# Side-chain replacements in a nanobody against a Pontibacter DUF4296 protein

The target was a DUF4296 domain-containing protein from Pontibacter.

Target sequence: MIPQPKMVRILADIHTVEALIEQHVSYPDTALMVFNKEQADILEKHGVKQEEFKATYDYYLNHIAEMDKLYEIVVDTLSVRESKEQAAQGIQPQEQDPAPAGPVPPTVN

Starting nanobody, numbered sequentially along the chain: QLQLVESGGGLVQAGGSMRLSCAASRNLYDDFVGWHRQAPGKQRELVAKIYGDSISYADSVKGRFTISRDNTKNTVYLQMNSLKVEDTAVYYCAALDFSELKSYWGQGTQVTVSS

In silico complex, binder last:
């Protein structure tokens, strides 16, 4: 069983990667390949094997009240990350990401 | 804090060739690096990507475009051959930095294909 604080960090990393992939990768097979590789790298970074993660995730799937509490913390963690990113960019997180509007140096949105 | 600088765009006749460069402030091997394009009035599309040793292309450019990486120069290239008027767009280099969990975009470079 992965301790809850580490599980929160792992899930927050996974969801952040998923969001980055969804914003940038329009090919489903490519998106899946990238996600699988980066999920494996996240687990390795945290010193966790795939089997440990799967066992811990399966535990939460069978204990819905604990899953709800876990994801409350995960959502809070992601919100803090988003706020820090916005503050670092002066409340314009897409200033370094011209994808929505096309780039103009450096105002390509 | 990854910096990306595109170069190599301009005007070219249909059937011609052009190479775009995306110079980075660090090695990009571990990053998902894509060339995107956006034509006027169209949605931005991923046309080519390189991620480690994995390379893929949009159907519209397969056989004509080649993405490559020179890790000694921290540069990703897009070689565009047999250019068509439909390839006219602003081309953007983008990198997903999975270690920092951030994406970075270059400024874009205009490619105009005349008939």
């Amino acid at each position: 069983m992965i301790p809850q604080p580490k599980m929160v960090r792992i899930l927050a990393d996974i969801h952040t990667v998923e969001a980055l992939i969804e914003q940038h990768v329009s090919y489903p097979d490519t998106a899946l390949m990238v996600f699988n590789k980066e999920q494996a790298d996240i687990l390795e970074k945290h010193g966790v094997k795939q089997e440990e993660f799967k066992a811990t995730y399966d535990y939460y799937l069978n204990h819905i009240a604990e899953m709800d509490k876990l994801y409350e913390i995960v959502v809070d963690t992601l919100s803090v990350r988003e706020s820090k990113e916005q503050a670092a960019q002066g409340i314009q997180p897409q200033e370094q990401d011209p994808a929505p509007a096309g780039p103009v140096p450096p105002t390509v949105n | 804090q990854l910096q990306l600088v595109e170069s190599g765009g301009g005007l070219v006749q249909a059937g011609g060739s052009m190479r775009l460069s995306c110079a980075a402030s660090r090695n990009l091997y571990d990053d998902f690096v894509g060339w995107h394009r956006q034509a006027p009035g169209k949605q931005r599309e991923l046309v080519a990507k390189i991620y480690g040793d994995s390379i893929s292309y949009a159907d519209s450019v397969k056989g004509r475009f080649t993405i490559s990486r020179d890790n000694t120069k921290n540069t990703v290239y897009l070689q565009m051959n047999s250019l068509k008027v439909e390839d006219t767009a602003v081309y953007y280099c983008a990198a997903l930095d999975f270690s920092e969990l951030k994406s970075y975009w270059g400024q874009g470079t205009q490619v105009t294909v005349s008939s």

All structures and outcomes described here were predicted by computation, and none was measured.

## K to R at position 102

K102, in the binder's CDR3, rested against E85 on a target helix. The arginine design was predicted to bind more tightly than the starting nanobody and became the baseline. R102 formed a salt bridge with E85, probably because its broad guanidinium group reached and paired with the carboxylate more readily than the lysine amine.

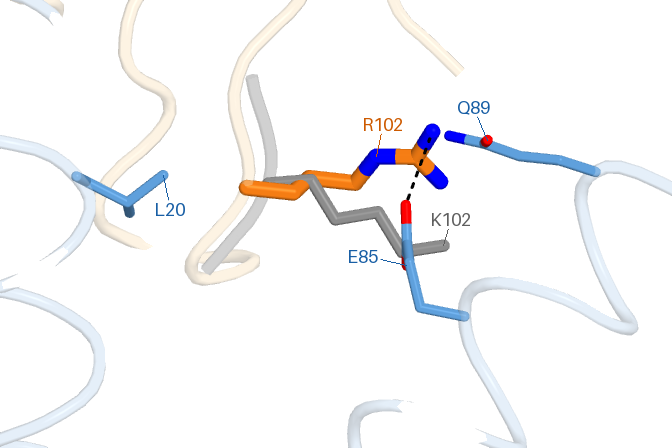
K to R at position 102, with the old side chain in gray, the new one in orange, and target L20, E85 and Q89 in blue. Here and below, any dashes link polar atoms that lie close in one sampled model; only those that persist from model to model count as bonds in the text.

## L to I at position 28

L28 in CDR1 had no lasting contact with the target. Against the baseline, this design tied on predicted affinity and was not kept. I28 also stayed clear of the target, which likely explained the tolerance. A hydrogen bond appeared between binder S56 and target T30, without evident benefit.

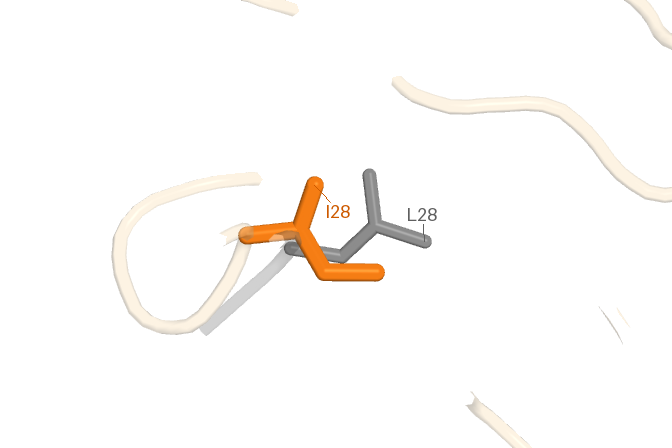
L to I at position 28, with no target residue near enough to draw.

## L to V at position 101

L101 in CDR3 lay against the helical target residues D13 and T16. The valine design showed poorer predicted binding, so leucine stayed. It could not be placed reliably on the target, which left the cause uncertain, but valine may have been too short to reach the helix.

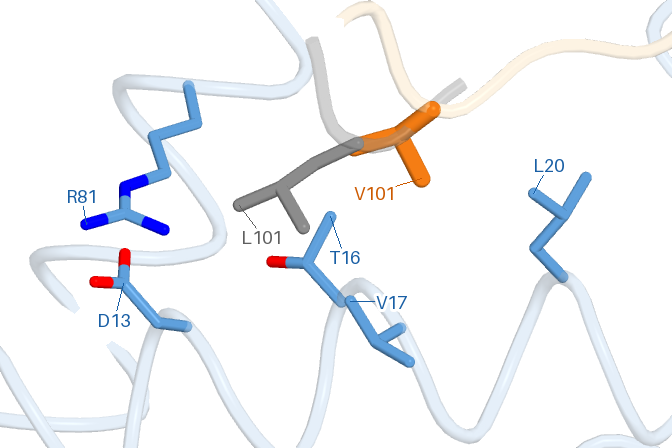
L to V at position 101, with target D13, T16, V17, L20 and R81.

## S to G at position 56

S56 in CDR2 only grazed target Y27 and T30. With glycine here, predicted binding went up, and the design became the baseline. G56 kept just a marginal contact with Y27, so the contacts did not explain the gain. Glycine may have let the backbone settle more comfortably beside the target loop.

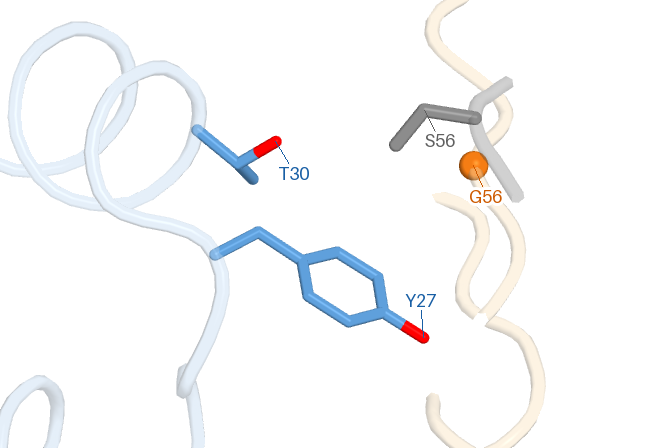
S to G at position 56, beside target Y27 and T30.

## L to I at position 96

L96 in CDR3 packed against target L20 and H24. The isoleucine design was predicted to bind far more tightly than the baseline and replaced it. I96 touched the same residues. Since the two side chains are isomers, the gain probably came from shape, with branching nearer the backbone fitting this helix face better or steadying CDR3.

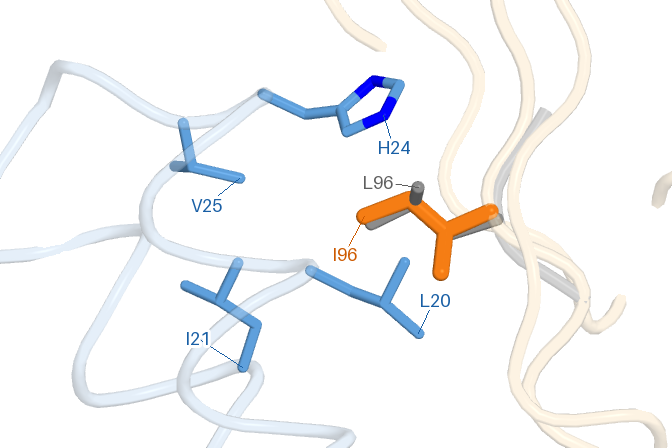
L to I at position 96, with target L20, I21, H24 and V25.

## Y to D at position 51

Y51 in CDR2 lay along target M33, V34 and K37 and hydrogen-bonded to E38. Against the baseline, the aspartate design lost heavily on predicted affinity and was dropped. No dependable binding arrangement emerged. Aspartate presumably gave up the ring's packing and the hydroxyl's hydrogen bond while bringing a negative charge toward E38.

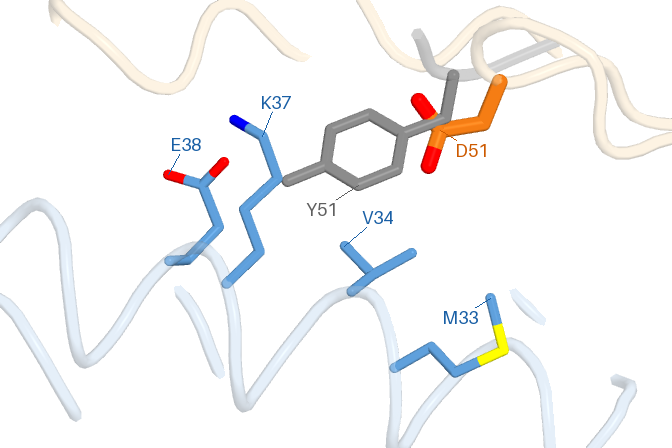
Y to D at position 51, with target M33, V34, K37 and E38.

## F to W at position 98

F98 in CDR3 sat on a largely nonpolar patch formed by target V17, I21, V34 and E38. The tryptophan design showed much poorer predicted binding and was set aside. W98 lost I21 while retaining the other contacts, suggesting that the larger ring could not seat itself as phenylalanine had.

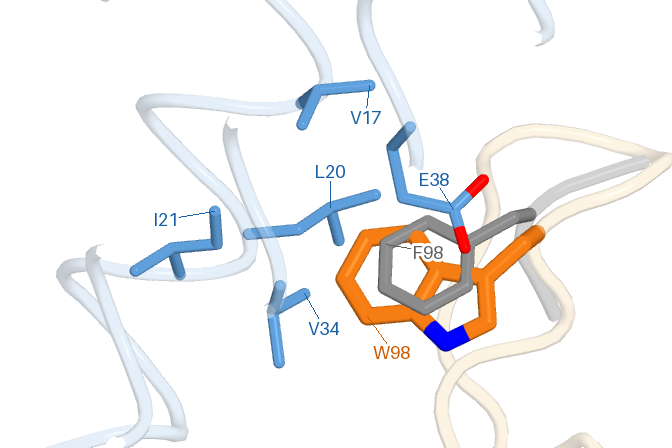
F to W at position 98, among target V17, L20, I21, V34 and E38.

## I to W at position 96

Binder I96 contacted target L20 and H24. With tryptophan in its place, predicted binding fell sharply, and isoleucine was retained. The nanobody was modelled in a different placement, with W96 against target L61, I64, M67, D68 and Y71. The bulky indole probably did not fit the original interface.

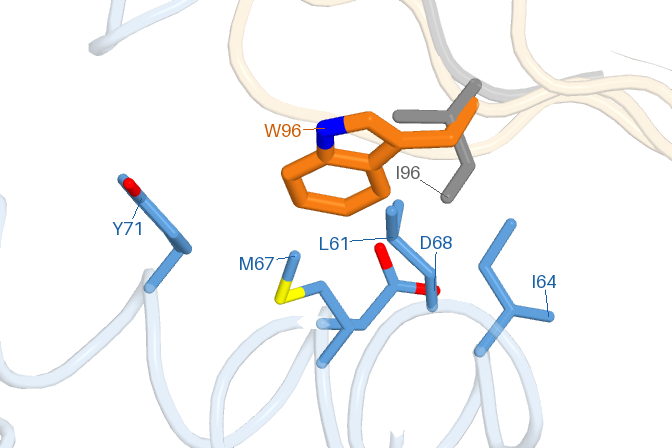
I to W at position 96, with the old binder laid onto the new pose near target L61, I64, M67, D68 and Y71.

## K to Q at position 49

K49 in CDR2 leaned on target T30. The glutamine design was expected to bind about as well as the baseline and was not adopted. Q49 touched target Y27 and T30 and hydrogen-bonded to T30. That bond may only have repaid the cost of removing water from the amide.

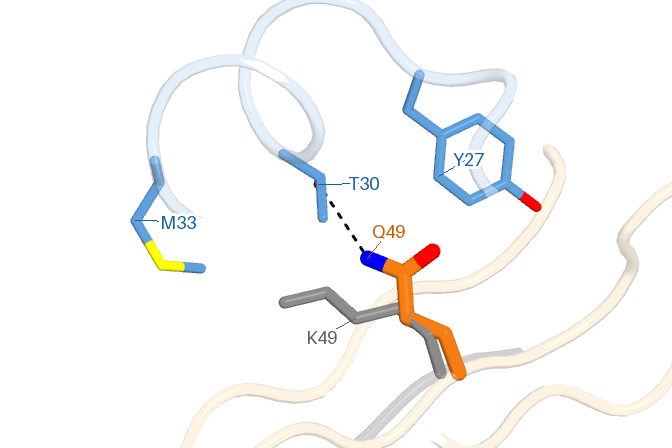
K to Q at position 49, near target Y27, T30 and M33.

## Y to P at position 51

Binder Y51 covered target M33, V34 and K37, with a hydrogen bond to E38. The proline design fell far behind the baseline on predicted affinity and was discarded. P51 made no persistent target contact, and binder F32 lost its contact with target V34. As with aspartate, the missing phenol ring was the likely cause, perhaps compounded here by backbone distortion.

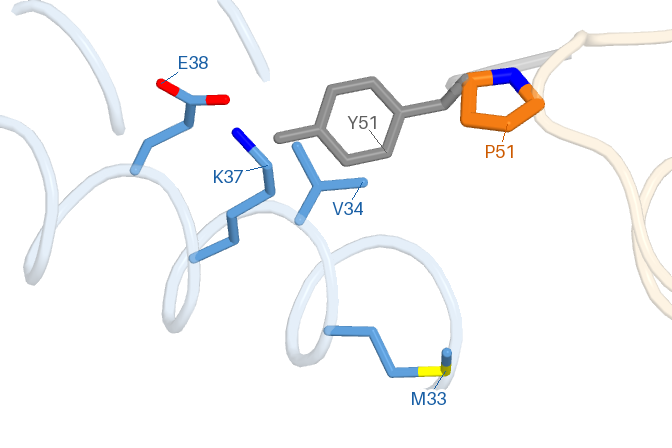
Y to P at position 51, with target M33, V34, K37 and E38.

## F to I at position 98

Binder F98 spanned target V17, I21, V34 and E38. The isoleucine design showed far weaker predicted binding, so phenylalanine remained. Its placement was too uncertain for contacts to be assigned. Together with the tryptophan result, this suggested that the patch required phenylalanine's size and flat shape as well as hydrophobicity.

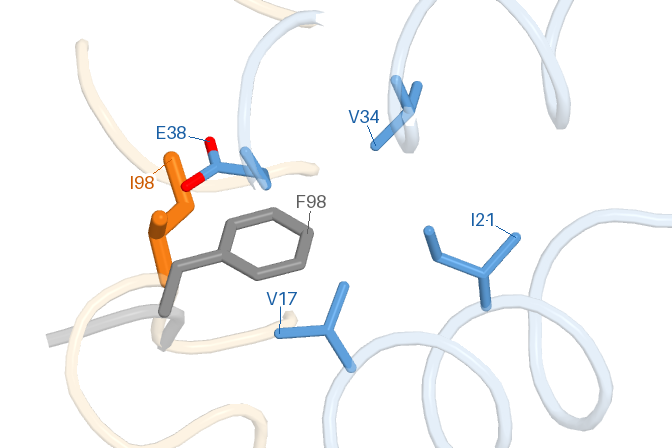
F to I at position 98, with the variant laid onto the earlier design's pose beside target V17, I21, V34 and E38.

## K to L at position 49

Binder K49 rested on target T30. When it was replaced by leucine, predicted binding rose, and this design became the baseline. L49 packed against both Y27 and T30 of the target. Glutamine had also removed the charge and reached Y27, without benefit, so the gain probably came from placing a nonpolar side chain against the aromatic ring.

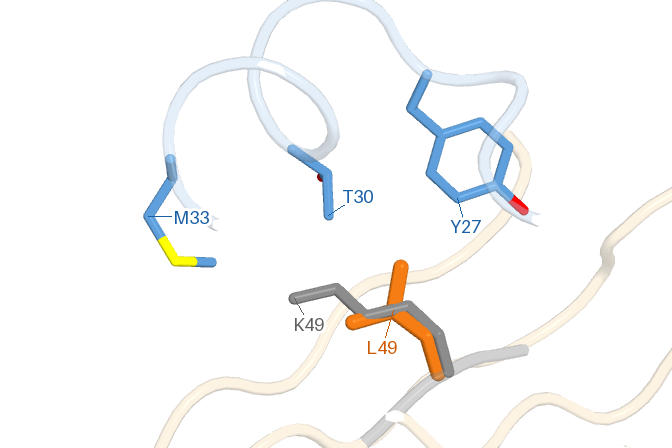
K to L at position 49, near target Y27, T30 and M33.

## I to Y at position 96

Binder I96 sat against target L20 and H24. The tyrosine design was predicted to bind much less tightly than the baseline and was rejected. The nanobody adopted another placement, in which Y96 met target V75. As with tryptophan, a large aromatic side chain appeared to exceed the room at the original site.

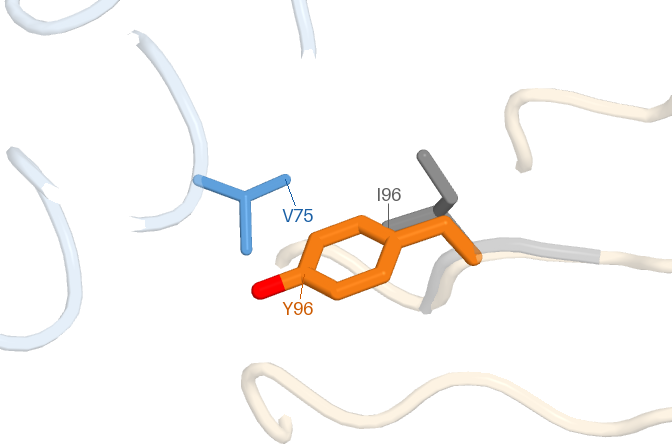
I to Y at position 96, with the old binder laid onto the new pose near target V75.

## F to P at position 32

F32 in CDR1 touched target V25 and V34. Against the baseline, the proline design lost on predicted affinity and was not kept. P32 still reached both valines, but the surrounding contacts shifted. Binder V47 gained a backbone hydrogen bond to target Y27, binder L49 reached target V25, and binder H36 parted from target H24. Binder Y51 picked up target T30 but lost K37 and its hydrogen bond to E38. Proline may therefore have acted indirectly, by disturbing neighboring side chains.

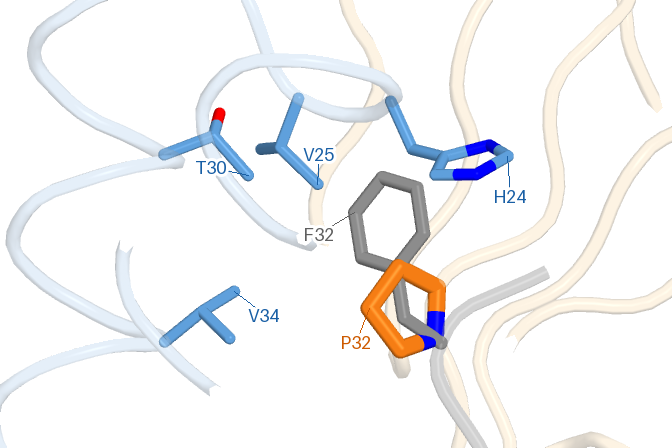
F to P at position 32, with target H24, V25, T30 and V34.

## A to L at position 94

A94, at the base of CDR3, made only glancing contact with target H24. The leucine design showed essentially unchanged predicted binding, and alanine stayed. L94 packed against H24, but binder H36 lost that residue and binder F32 lost target V34. The added bulk seemed to trade existing contacts for a new one.

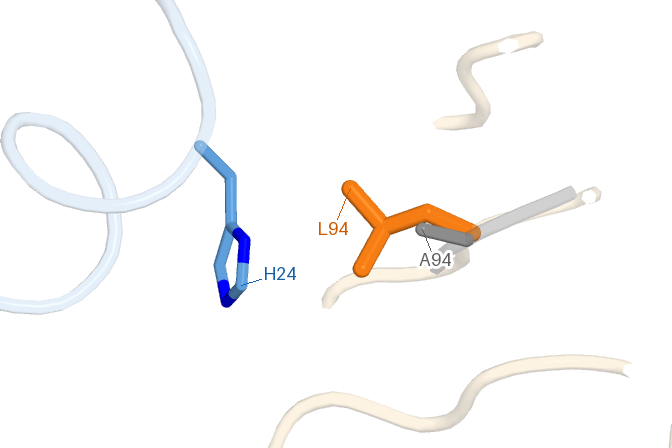
A to L at position 94, beside target H24.

## F to L at position 32

Binder F32 lay against target V25 and V34. With leucine here, predicted binding stayed about level, and the baseline stood. L32 kept both contacts. As in the proline design, binder V47 gained a backbone hydrogen bond to target Y27 and binder L49 reached target V25, but nothing was lost elsewhere. An aromatic ring thus seemed dispensable, provided the neighboring contacts survived.

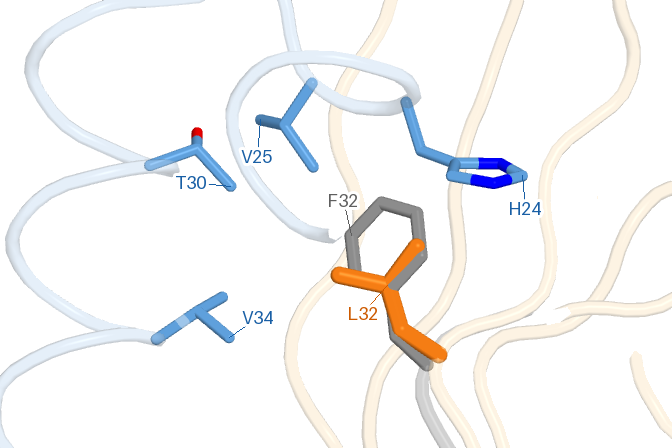
F to L at position 32, with target H24, V25, T30 and V34.

## Y to D at position 57

Y57 in CDR2 only brushed target Y27. The aspartate design was expected to bind about as tightly as the baseline and was not carried forward. D57 was similarly peripheral. The same replacement had been very costly at position 51, and the difference probably lay in how little this tyrosine engaged the target.

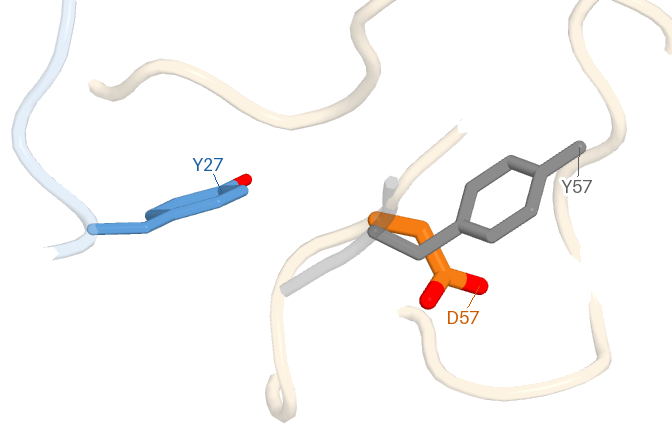
Y to D at position 57, near target Y27.

## The combined replacements

The best design carried K to R at position 102, S to G at position 56, L to I at position 96 and K to L at position 49. It was predicted to bind far better than the starting nanobody, and its interface was modelled with confidence.

Final sequence: QLQLVESGGGLVQAGGSMRLSCAASRNLYDDFVGWHRQAPGKQRELVALIYGDSIGYADSVKGRFTISRDNTKNTVYLQMNSLKVEDTAVYYCAAIDFSELRSYWGQGTQVTVSS

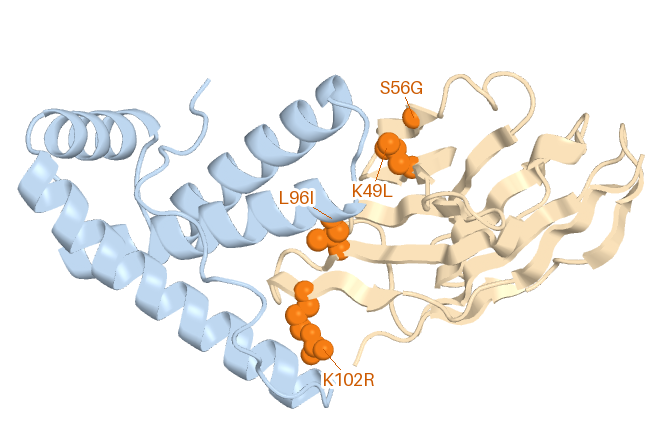
The whole final complex, with the target in pale blue, the binder in pale orange and the side chains that differ from the start as orange spheres.

## What the predictions favored

The predictions favored closely fitted nonpolar and aromatic side chains on a mostly helical target surface, and were most sensitive to binder positions 96, 98 and 51. Position 96 preferred isoleucine, well ahead of leucine, against target L20 and H24. Position 98 preferred phenylalanine over target V17, I21, V34 and E38. Position 51 preferred tyrosine, which lay along target M33, V34 and K37 and hydrogen-bonded to E38.

Around this core, the favored residues were leucine at 49 against target Y27 and T30, leucine at 101 against target D13 and T16, arginine at 102 paired with target E85, and glycine at 56. Binder L46 and A58 held target Y27 through backbone hydrogen bonds, while binder H36, S103 and W105 surrounded target H24, although none of these was varied. Isoleucine at 28, leucine at 32 or 94, and aspartate at 57 were tolerated without gain.

The predictions argued against large aromatics at 96, a bulkier ring or a shorter branched chain at 98, aspartate or proline at 51, valine at 101 and proline at 32. Added contacts alone did not ensure better predicted binding, and side-chain shape appeared to matter more.